# Mutating a nanobody against an oxygen-regulated invasion protein

## The starting design

The starting design is a 121-residue nanobody that sits on a mostly helical, largely nonpolar face of an oxygen-regulated invasion protein from Gammaproteobacteria.

Target sequence: MRAHDQHMMSILYAPAGYAHMSHLPQALASGEIDCPKLRNLWFLRQGKLSHLPPAWQSDNETLLQMLSCWHLIPETAHLIGGYLMRSHLLKRAALLMSDPRLLAFISLPMPHRIALDPGDQNSMATTSCGLAFILSQFPGLPQALRQRLLLSFPAGMSIEPLPAGKTLNHINLLRMALTYAKHYY

Starting nanobody: QVQLVESGGRLVQTGGSLRLSCAASGDVSRIVLSGWFRQAPGKEREFVAAIRVSSGSTYYADSVAGRFTISRDNAKNTVALQMNSLKPEDTAIYYCAAIVRQEGYLMKRYWGQGTQVTVSS

Predicted starting complex, target first:
Amino acid sequence: MRAHDQHMMSILYAPAGYAHMSHLPQALASGEIDCPKLRNLWFLRQGKLSHLPPAWQSDNETLLQMLSCWHLIPETAHLIGGYLMRSHLLKRAALLMSDPRLLAFISLPMPHRIALDPGDQNSMATTSCGLAFILSQFPGLPQALRQRLLLSFPAGMSIEPLPAGKTLNHINLLRMALTYAKHYY
Amino acid sequence: QVQLVESGGRLVQTGGSLRLSCAASGDVSRIVLSGWFRQAPGKEREFVAAIRVSSGSTYYADSVAGRFTISRDNAKNTVALQMNSLKPEDTAIYYCAAIVRQEGYLMKRYWGQGTQVTVSS
């Protein structure tokens, strides 16, 4: 995928299509007439969003899958965080009864286990844990894409780095979560 | 598909007891969790209790723990909620819910139509 592909241009220059509303001042968040163009301009300028170098391109299959499913990244992060925290979540029937897709994902017969200990957290912790995981899978991610990825999540969300630990099949969790979110969405 | 039908909702006095029942029909062998939610006027639907079909483990919201008991009759595919020491705050429409395993490793939540419980002073 190249920096000038139509889909990439939408991600880079039309953040109103995916950004979390908590980044907007109240007047812009209300959904007034002709708001998408003004919201895009506000994000680009107020967020000081970097440009992607024109020569940038990638053939990383998982990055391409994530870029093609850009609108699903918040749900993907939630599923990943829920999976990483699953030993604590399986005891919390209120959450699982309220979120059947999360229950389904953490119950999948995974061929491997990821040994992470993100600690006890509420539902916000699943999303931040999942986002930290996603970021850890792309250490060379351009700043332009990193900034826009963060726009998809609530403003001011704390993102703690995951404990050091690279295990085989880390990237497969992201691929499975993206695929799974697509089936529900 | 699963269809859920609640029964047993009525008017009771404070301190009284009431038993709700939920009959499940359809693809009931694929139910993994069953439970109850409630919705008071002007409030969001909230979790009350759940039972895991495979283990029989039960779970309760803090507001009802010690007063309510959820149980399941596997032979009849019914789930019951025994409500004791009722308070006016328990007044709500009570909804049966079930999480059902679908094709493709998916799950879907089914709702009953609800049964009214009113606790008078």
């Amino acid at each position: 995928m190249r920096a000038h592909d139509q889909h990439m241009m939408s991600i880079l220059y039309a953040p109103a299509g995916y950004a979390h509303m908590s980044h907007l001042p109240q007047a812009l968040a209300s959904g007034e007439i002709d708001c998408p163009k003004l919201r895009n301009l506000w994000f680009l300028r107020q967020g000081k969003l970097s440009h992607l170098p024109p020569a940038w391109q990638s053939d990383n299959e998982t990055l391409l899958q994530m870029l093609s499913c850009w609108h699903l990244i918040p749900e993907t992060a939630h599923l990943i965080g829920g999976y990483l925290m699953r030993s604590h979540l399986l005891k919390r029937a209120a959450l699982l009864m309220s979120d059947p897709r999360l229950l389904a994902f953490i119950s999948l017969p995974m061929p491997h286990r990821i040994a992470l200990d993100p600690g006890d957290q509420n539902s916000m912790a699943t999303t931040s844990c999942g986002l930290a995981f996603i970021l850890s899978q792309f250490p060379g991610l351009p700043q332009a894409l990193r900034q826009r990825l963060l726009l998809s999540f609530p403003a001011g969300m704390s993102i703690e780095p995951l404990p050091a630990g690279k295990t085989l099949n880390h990237i497969n969790l992201l691929r499975m979560a993206l695929t799974y979110a697509k089936h529900y969405y | 598909q699963v269809q859920l039908v609640e029964s047993g909702g009525r008017l009771v006095q404070t301190g009284g007891s009431l038993r709700l029942s939920c009959a499940a029909s359809g693809d009931v062998s694929r139910i993994v969790l069953s439970g109850w939610f409630r919705q008071a006027p002007g409030k969001e639907r909230e979790f009350v209790a759940a039972i895991r079909v495979s283990s029989g483990s039960t779970y309760y919201a803090d507001s009802v723990a010690g007063r309510f008991t959820i149980s399941r009759d596997n032979a009849k595919n019914t789930v019951a909620l025994q409500m004791n020491s009722l308070k006016p705050e328990d007044t709500a429409i009570y909804y049966c819910a079930a999480i059902v395993r679908q094709e493709g490793y998916l799950m879907k939540r089914y709702w009953g139509q609800g049964t009214q419980v009113t606790v008078s002073s």

All structures and binding outcomes here are computed, not measured. Numbering runs sequentially along each chain, with no antibody scheme.

The nanobody's L33, F37, F47, A50 and I99 surround target M97. CDR2 lies along target L90, K91 and A93, while CDR3 reaches from target S98 and P100 to Y180 and Y184. Each trial mutates the incumbent, the best nanobody so far, and is compared with it.

## Trial 1: A50F and R109Q

A50 in CDR2 rests against target M97, and R109 in CDR3 hydrogen-bonds to the backbone of target M97 and S98. Together, the mutations produce much weaker predicted binding.

The variant has no reliable pose. Phenylalanine may crowd the methionine, or glutamine may fall short of the backbone, but the effects cannot be separated.

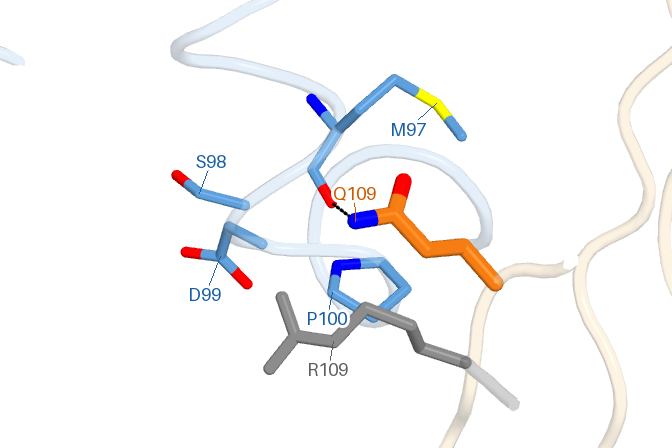
R109Q beside target M97, S98, D99 and P100, with the old side chain gray, the new one orange and target residues blue. These views use one predicted model apiece and draw its polar contacts as dashes; the discussion ignores those that don't recur across predictions.

## Trial 2: R52Y

R52 in CDR2 hydrogen-bonds to the backbone of target L90. R52Y brings a gain in predicted affinity and becomes the incumbent.

Tyrosine keeps that bond, so the contacts alone do not explain the gain. An aromatic ring plausibly suits this leucine-rich stretch better than a charge does.

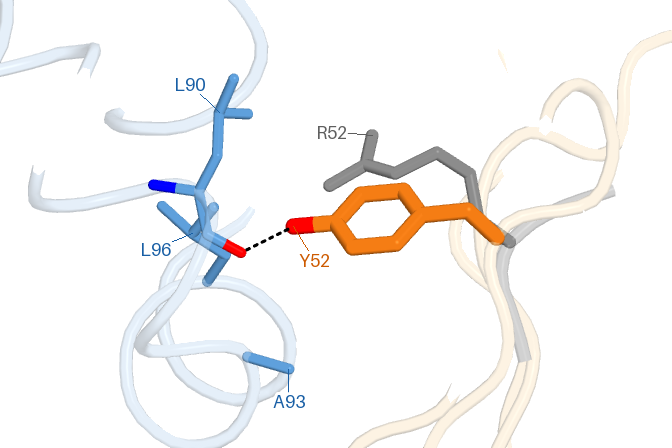
R52Y with target L90, A93 and L96.

## Trial 3: L106R

L106 in CDR3 packs against target Y180 and Y184. Next to the incumbent, the L106R variant is predicted to bind about equally well, and it is not kept.

Arginine packs against Y184 only, while nanobody Y59 picks up target L90. Arginine's long aliphatic stem may substitute adequately for leucine.

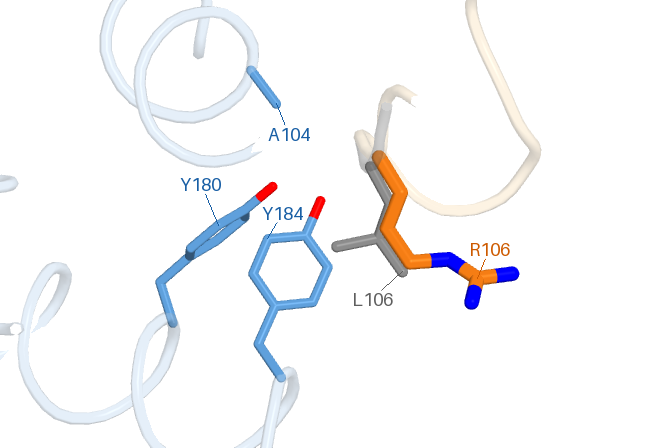
L106R with target A104, Y180 and Y184.

## Trial 4: Y52L, A97R and K108N

Y52 bonds to the target L90 backbone, while the nanobody's A97 and K108, both in CDR3, graze target M97 and P100 respectively. The variant shows far poorer predicted binding.

No dependable pose emerges. Leucine has no side-chain hydrogen-bonding group, and arginine puts bulk and charge near the methionine, but no single mutation can be blamed.

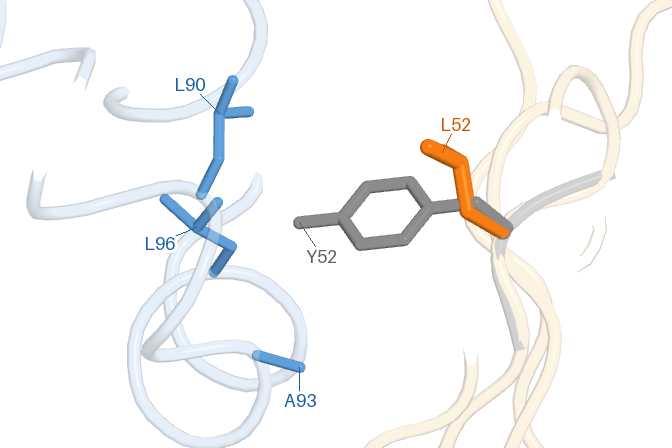
Y52L, laid onto the earlier design's pose, with target L90, A93 and L96.

## Trial 5: Y59D, G104M and Y105R

Y59 in CDR2 packs against target K91 and A93. In CDR3, G104 makes no lasting contact, and Y105 lies against target L108 and P109 with a backbone hydrogen bond to Y180. The modeled complex suggests that the mutations tighten binding, and all three are carried forward.

D59 hydrogen-bonds to the target A93 backbone, and M104 reaches target L108. R105 keeps L108 and the Y180 bond, trading P109 for Y184. The new contacts apparently outweigh R109's loss of target S98, though the credit cannot be divided.

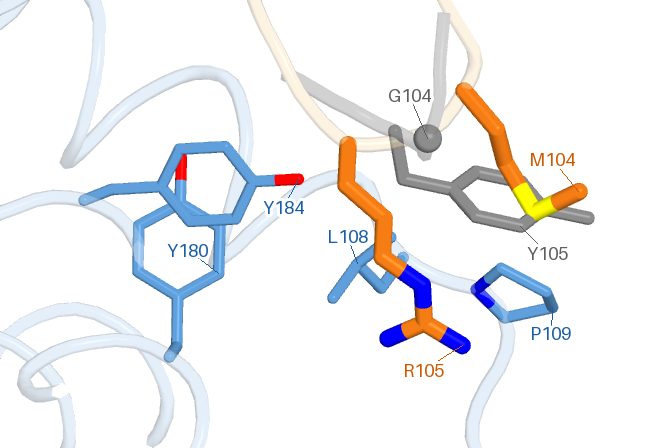
Y105R and G104M with target L108, P109, Y180 and Y184.

## Trial 6: R109W

R109 still hydrogen-bonds to the target M97 backbone. The R109W variant is expected to bind much worse than the incumbent.

Its placement is uncertain. A rigid indole probably cannot mimic arginine's flexible reach to the backbone, which also fits the result with glutamine in trial 1.

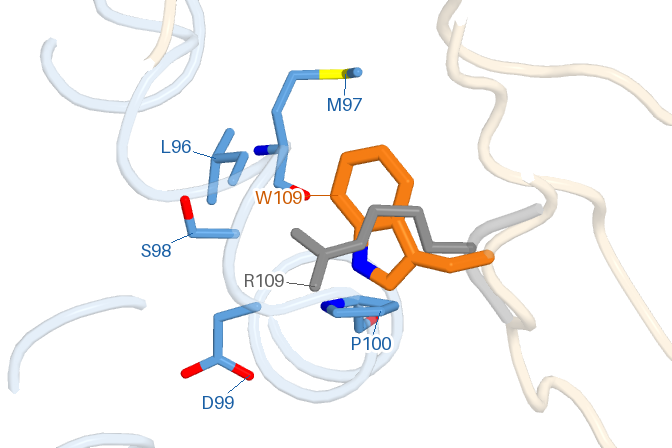
R109W, laid onto the earlier design's pose, with target L96 through P100.

## Trial 7: L33E

L33 in CDR1 now packs against target L96 and M97. L33E produces far weaker predicted binding.

The model finds no convincing pose, likely because burying a carboxylate against nonpolar side chains is costly.

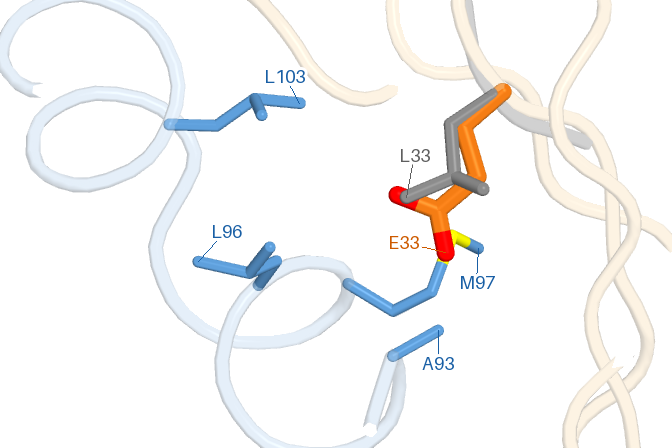
L33E, laid onto the earlier design's pose, with target A93, L96, M97 and L103.

## Trial 8: Y52W, S55T and L106R

Y52 bonds to the target L90 backbone and packs against L90 and A93. S55 in CDR2 has no consistent contact, and L106 lies against target Y184. Predicted affinity is about level, so the incumbent stays.

W52 keeps the bond and the L90 packing, exchanging A93 for target L96 and L103. T55 remains uninvolved, and R106 only brushes target A104 and Y180. Gains and losses may cancel.

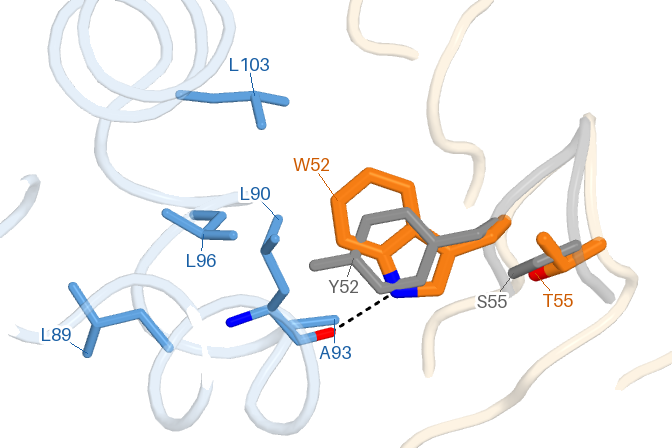
Y52W and S55T with target L89, L90, A93, L96 and L103.

## Trial 9: M107V

M107 in CDR3 packs against target P100, L103 and A104. Next to the incumbent, the M107V variant is predicted to bind far worse.

Valine keeps P100 and A104 but misses L103. Nanobody F47 also loses target A93, and L106 loses target Y184. The short, branched side chain probably underfills the site and unsettles the wider interface.

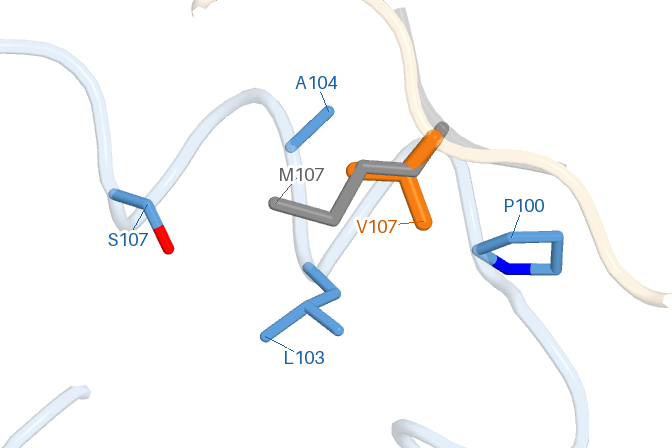
M107V with target P100, L103, A104 and S107.

## Trial 10: D59Y and M107V

D59 packs against target A93 and bonds to its backbone, while M107 covers target P100, L103 and A104. The variant shows much poorer predicted binding.

Y59 packs against K91 and A93 without the bond, and V107 again misses L103. R109 gains contacts, but L33, I99 and L106 lose some. Given trial 9, valine alone could account for the drop.

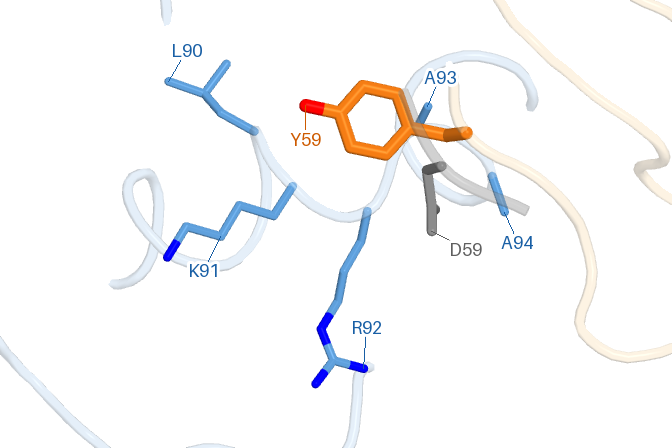
D59Y with target L90 through A94.

## Trial 11: M104V

M104 rests against target L108. The model suggests that M104V leaves binding essentially unchanged, and methionine stays.

Valine only skims L108, so that contact probably contributes little.

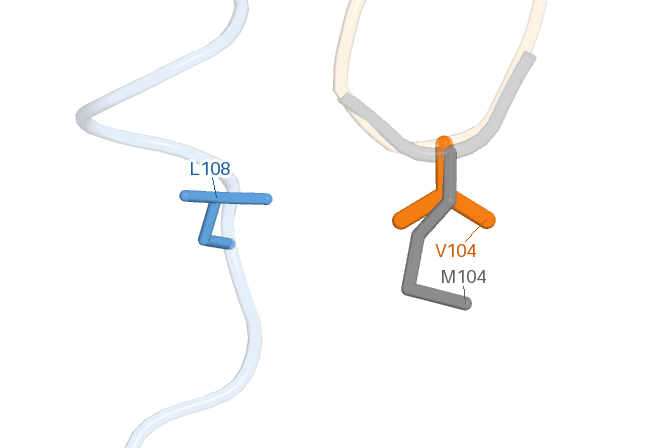
M104V with target L108.

## Trial 12: Y52E

Y52 packs against target L90 and A93 and bonds to the L90 backbone. The Y52E variant is expected to bind worse than the incumbent.

Glutamate holds no stable contact. It offers no ring for packing and, when charged, cannot donate a hydrogen bond to a backbone carbonyl, which likely explains the loss.

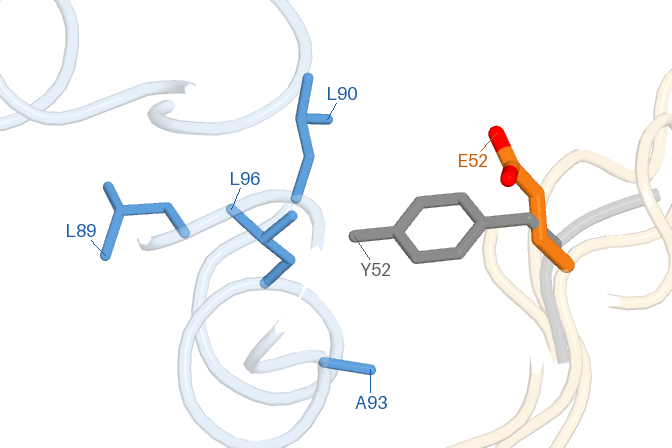
Y52E with target L89, L90, A93 and L96.

## Trial 13: L33N

L33 lies against target L96 and M97. L33N produces much weaker predicted binding.

Asparagine retains only M97. D59 gains a bond to the target A94 backbone, but F47 loses target A93. Together with L33E, this suggests that even an uncharged polar group is unwelcome here.

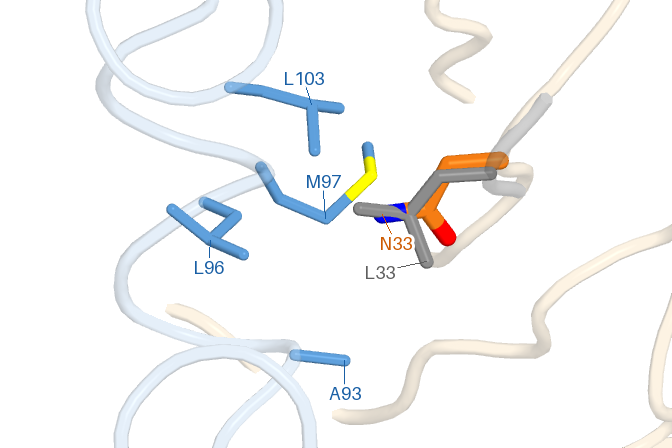
L33N with target A93, L96, M97 and L103.

## Trial 14: L33A and Y52W

L33 contacts target L96 and M97, and Y52 contacts target L90 and A93. The pair brings a predicted affinity gain and becomes the incumbent.

A33 only grazes M97, while W52 keeps the L90 backbone bond and spans L90, A93, L96 and L103. D59 shifts its packing from target A93 to K91 and R92. Target R92 now forms salt bridges with nanobody D59 and D62 and a hydrogen bond with the Y60 backbone.

Alanine may make room for the indole, since tryptophan alongside L33 gave no net benefit in trial 8. That variant carried other mutations, however, and neither change is tested alone.

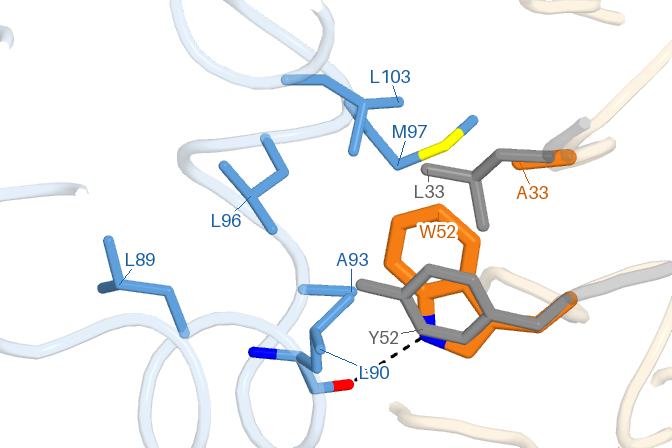
Y52W and L33A with target L89, L90, A93, L96, M97 and L103.

## Trial 15: D59V

D59 packs against target K91 and R92, pairs with R92's charge and bonds to the A93 backbone. Next to the incumbent, the D59V variant is predicted to bind worse.

Valine packs against all three but makes neither polar interaction. Y60 and D62 also release R92, and F47 loses target M97. The carboxylate seems to organize this polar network.

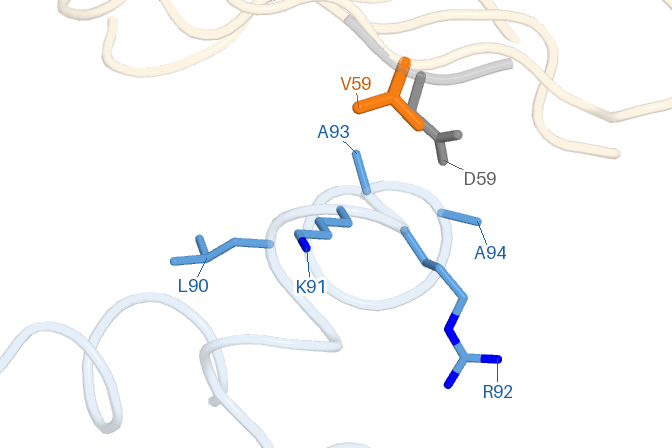
D59V with target L90 through A94.

## Trial 16: L106I

L106 packs against target Y184. The L106I variant shows roughly unchanged predicted binding and is not kept.

Isoleucine preserves the contact, although I99 loses target P100. As with arginine, the position appears forgiving.

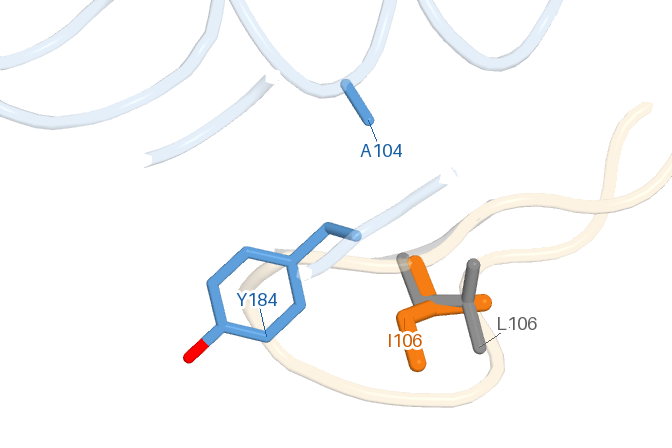
L106I with target A104 and Y184.

## Trial 17: S34R, D59I and M107L

S34 in CDR1 lightly touches target M97, D59 engages target K91 through A93, and M107 covers target P100, L103 and A104. The model suggests that the mutations greatly loosen binding.

No trustworthy pose results. Charge near the methionine, loss of the salt bridge and branching at 107 are all plausible causes.

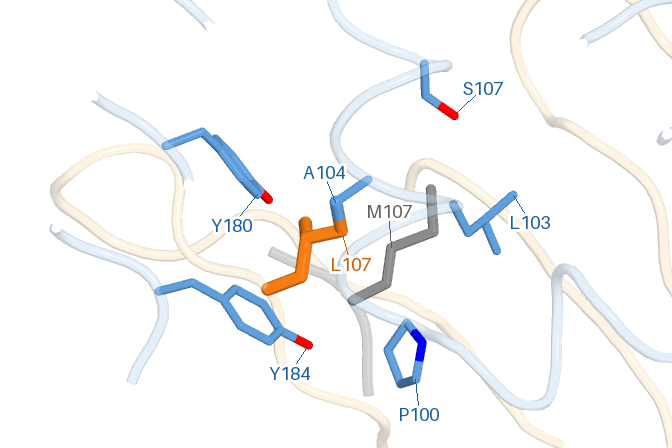
M107L with target P100, L103, A104, S107, Y180 and Y184.

## Trial 18: W52Y and R105Y

W52 spans target L90, A93, L96 and L103. R105 packs against target L108 and Y184, with a backbone bond to Y180. The variant is expected to bind far worse than the incumbent.

Y105 preserves arginine's contacts, but Y52 retains only A93 and loses the L90 bond. Elsewhere, Y60 releases target R92 and I99 loses target L103. The contacts point toward position 52, where tyrosine may leave a gap beside the small A33, though neither mutation is isolated.

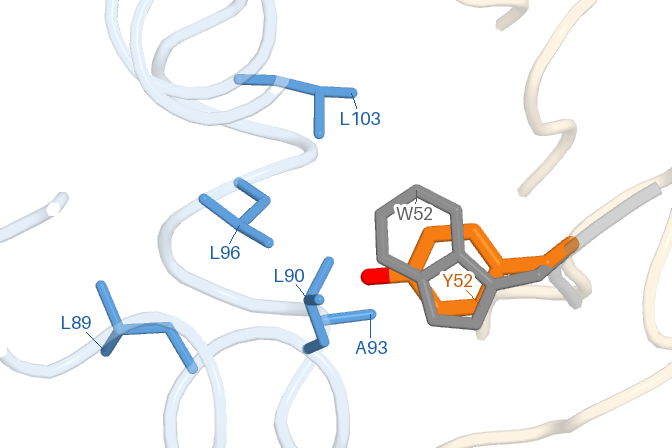
W52Y with target L89, L90, A93, L96 and L103.

## The best design

The trial 14 variant is the best overall, carrying L33A, R52W, Y59D, G104M and Y105R. It has a confidently modeled interface and is predicted to bind far better than the start.

Final nanobody: QVQLVESGGRLVQTGGSLRLSCAASGDVSRIVASGWFRQAPGKEREFVAAIWVSSGSTDYADSVAGRFTISRDNAKNTVALQMNSLKPEDTAIYYCAAIVRQEMRLMKRYWGQGTQVTVSS

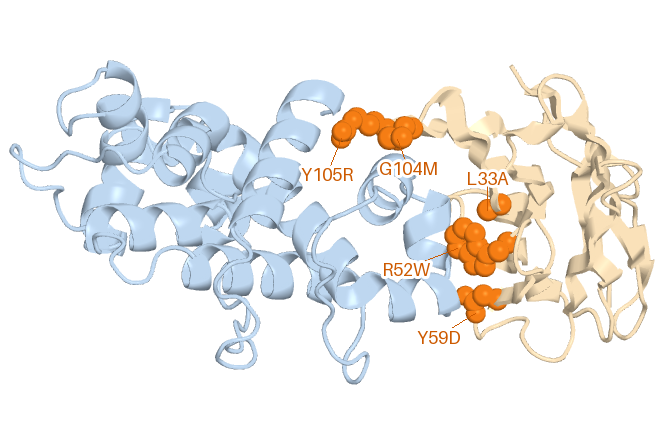
The whole final complex, with the target pale blue, the nanobody pale orange and side chains that differ from the start as orange spheres.

## What this target wants

The predictions favor a nonpolar core around target M97, supplied by the nanobody's F37, F47, A50 and I99. Beside it, they favor tryptophan at 52, paired with alanine at 33, to cover target L90, A93, L96 and L103. Long, unbranched methionine at 107 suits target P100, L103 and A104.

Polar anchors flank this core: nanobody D59 and D62 pair with target R92, and R109 reaches the backbone of target M97 and S98. R105 covers target L108 and Y184, while nanobody positions 104 and 106 tolerate the substitutions tried.

The predictions argue against polar residues at 33, glutamate at 52, valine at 107, tryptophan at 109 and removing the acid at 59. Adding bulk at 34, 50 or 97 also looks risky, though that evidence comes only from combined mutations.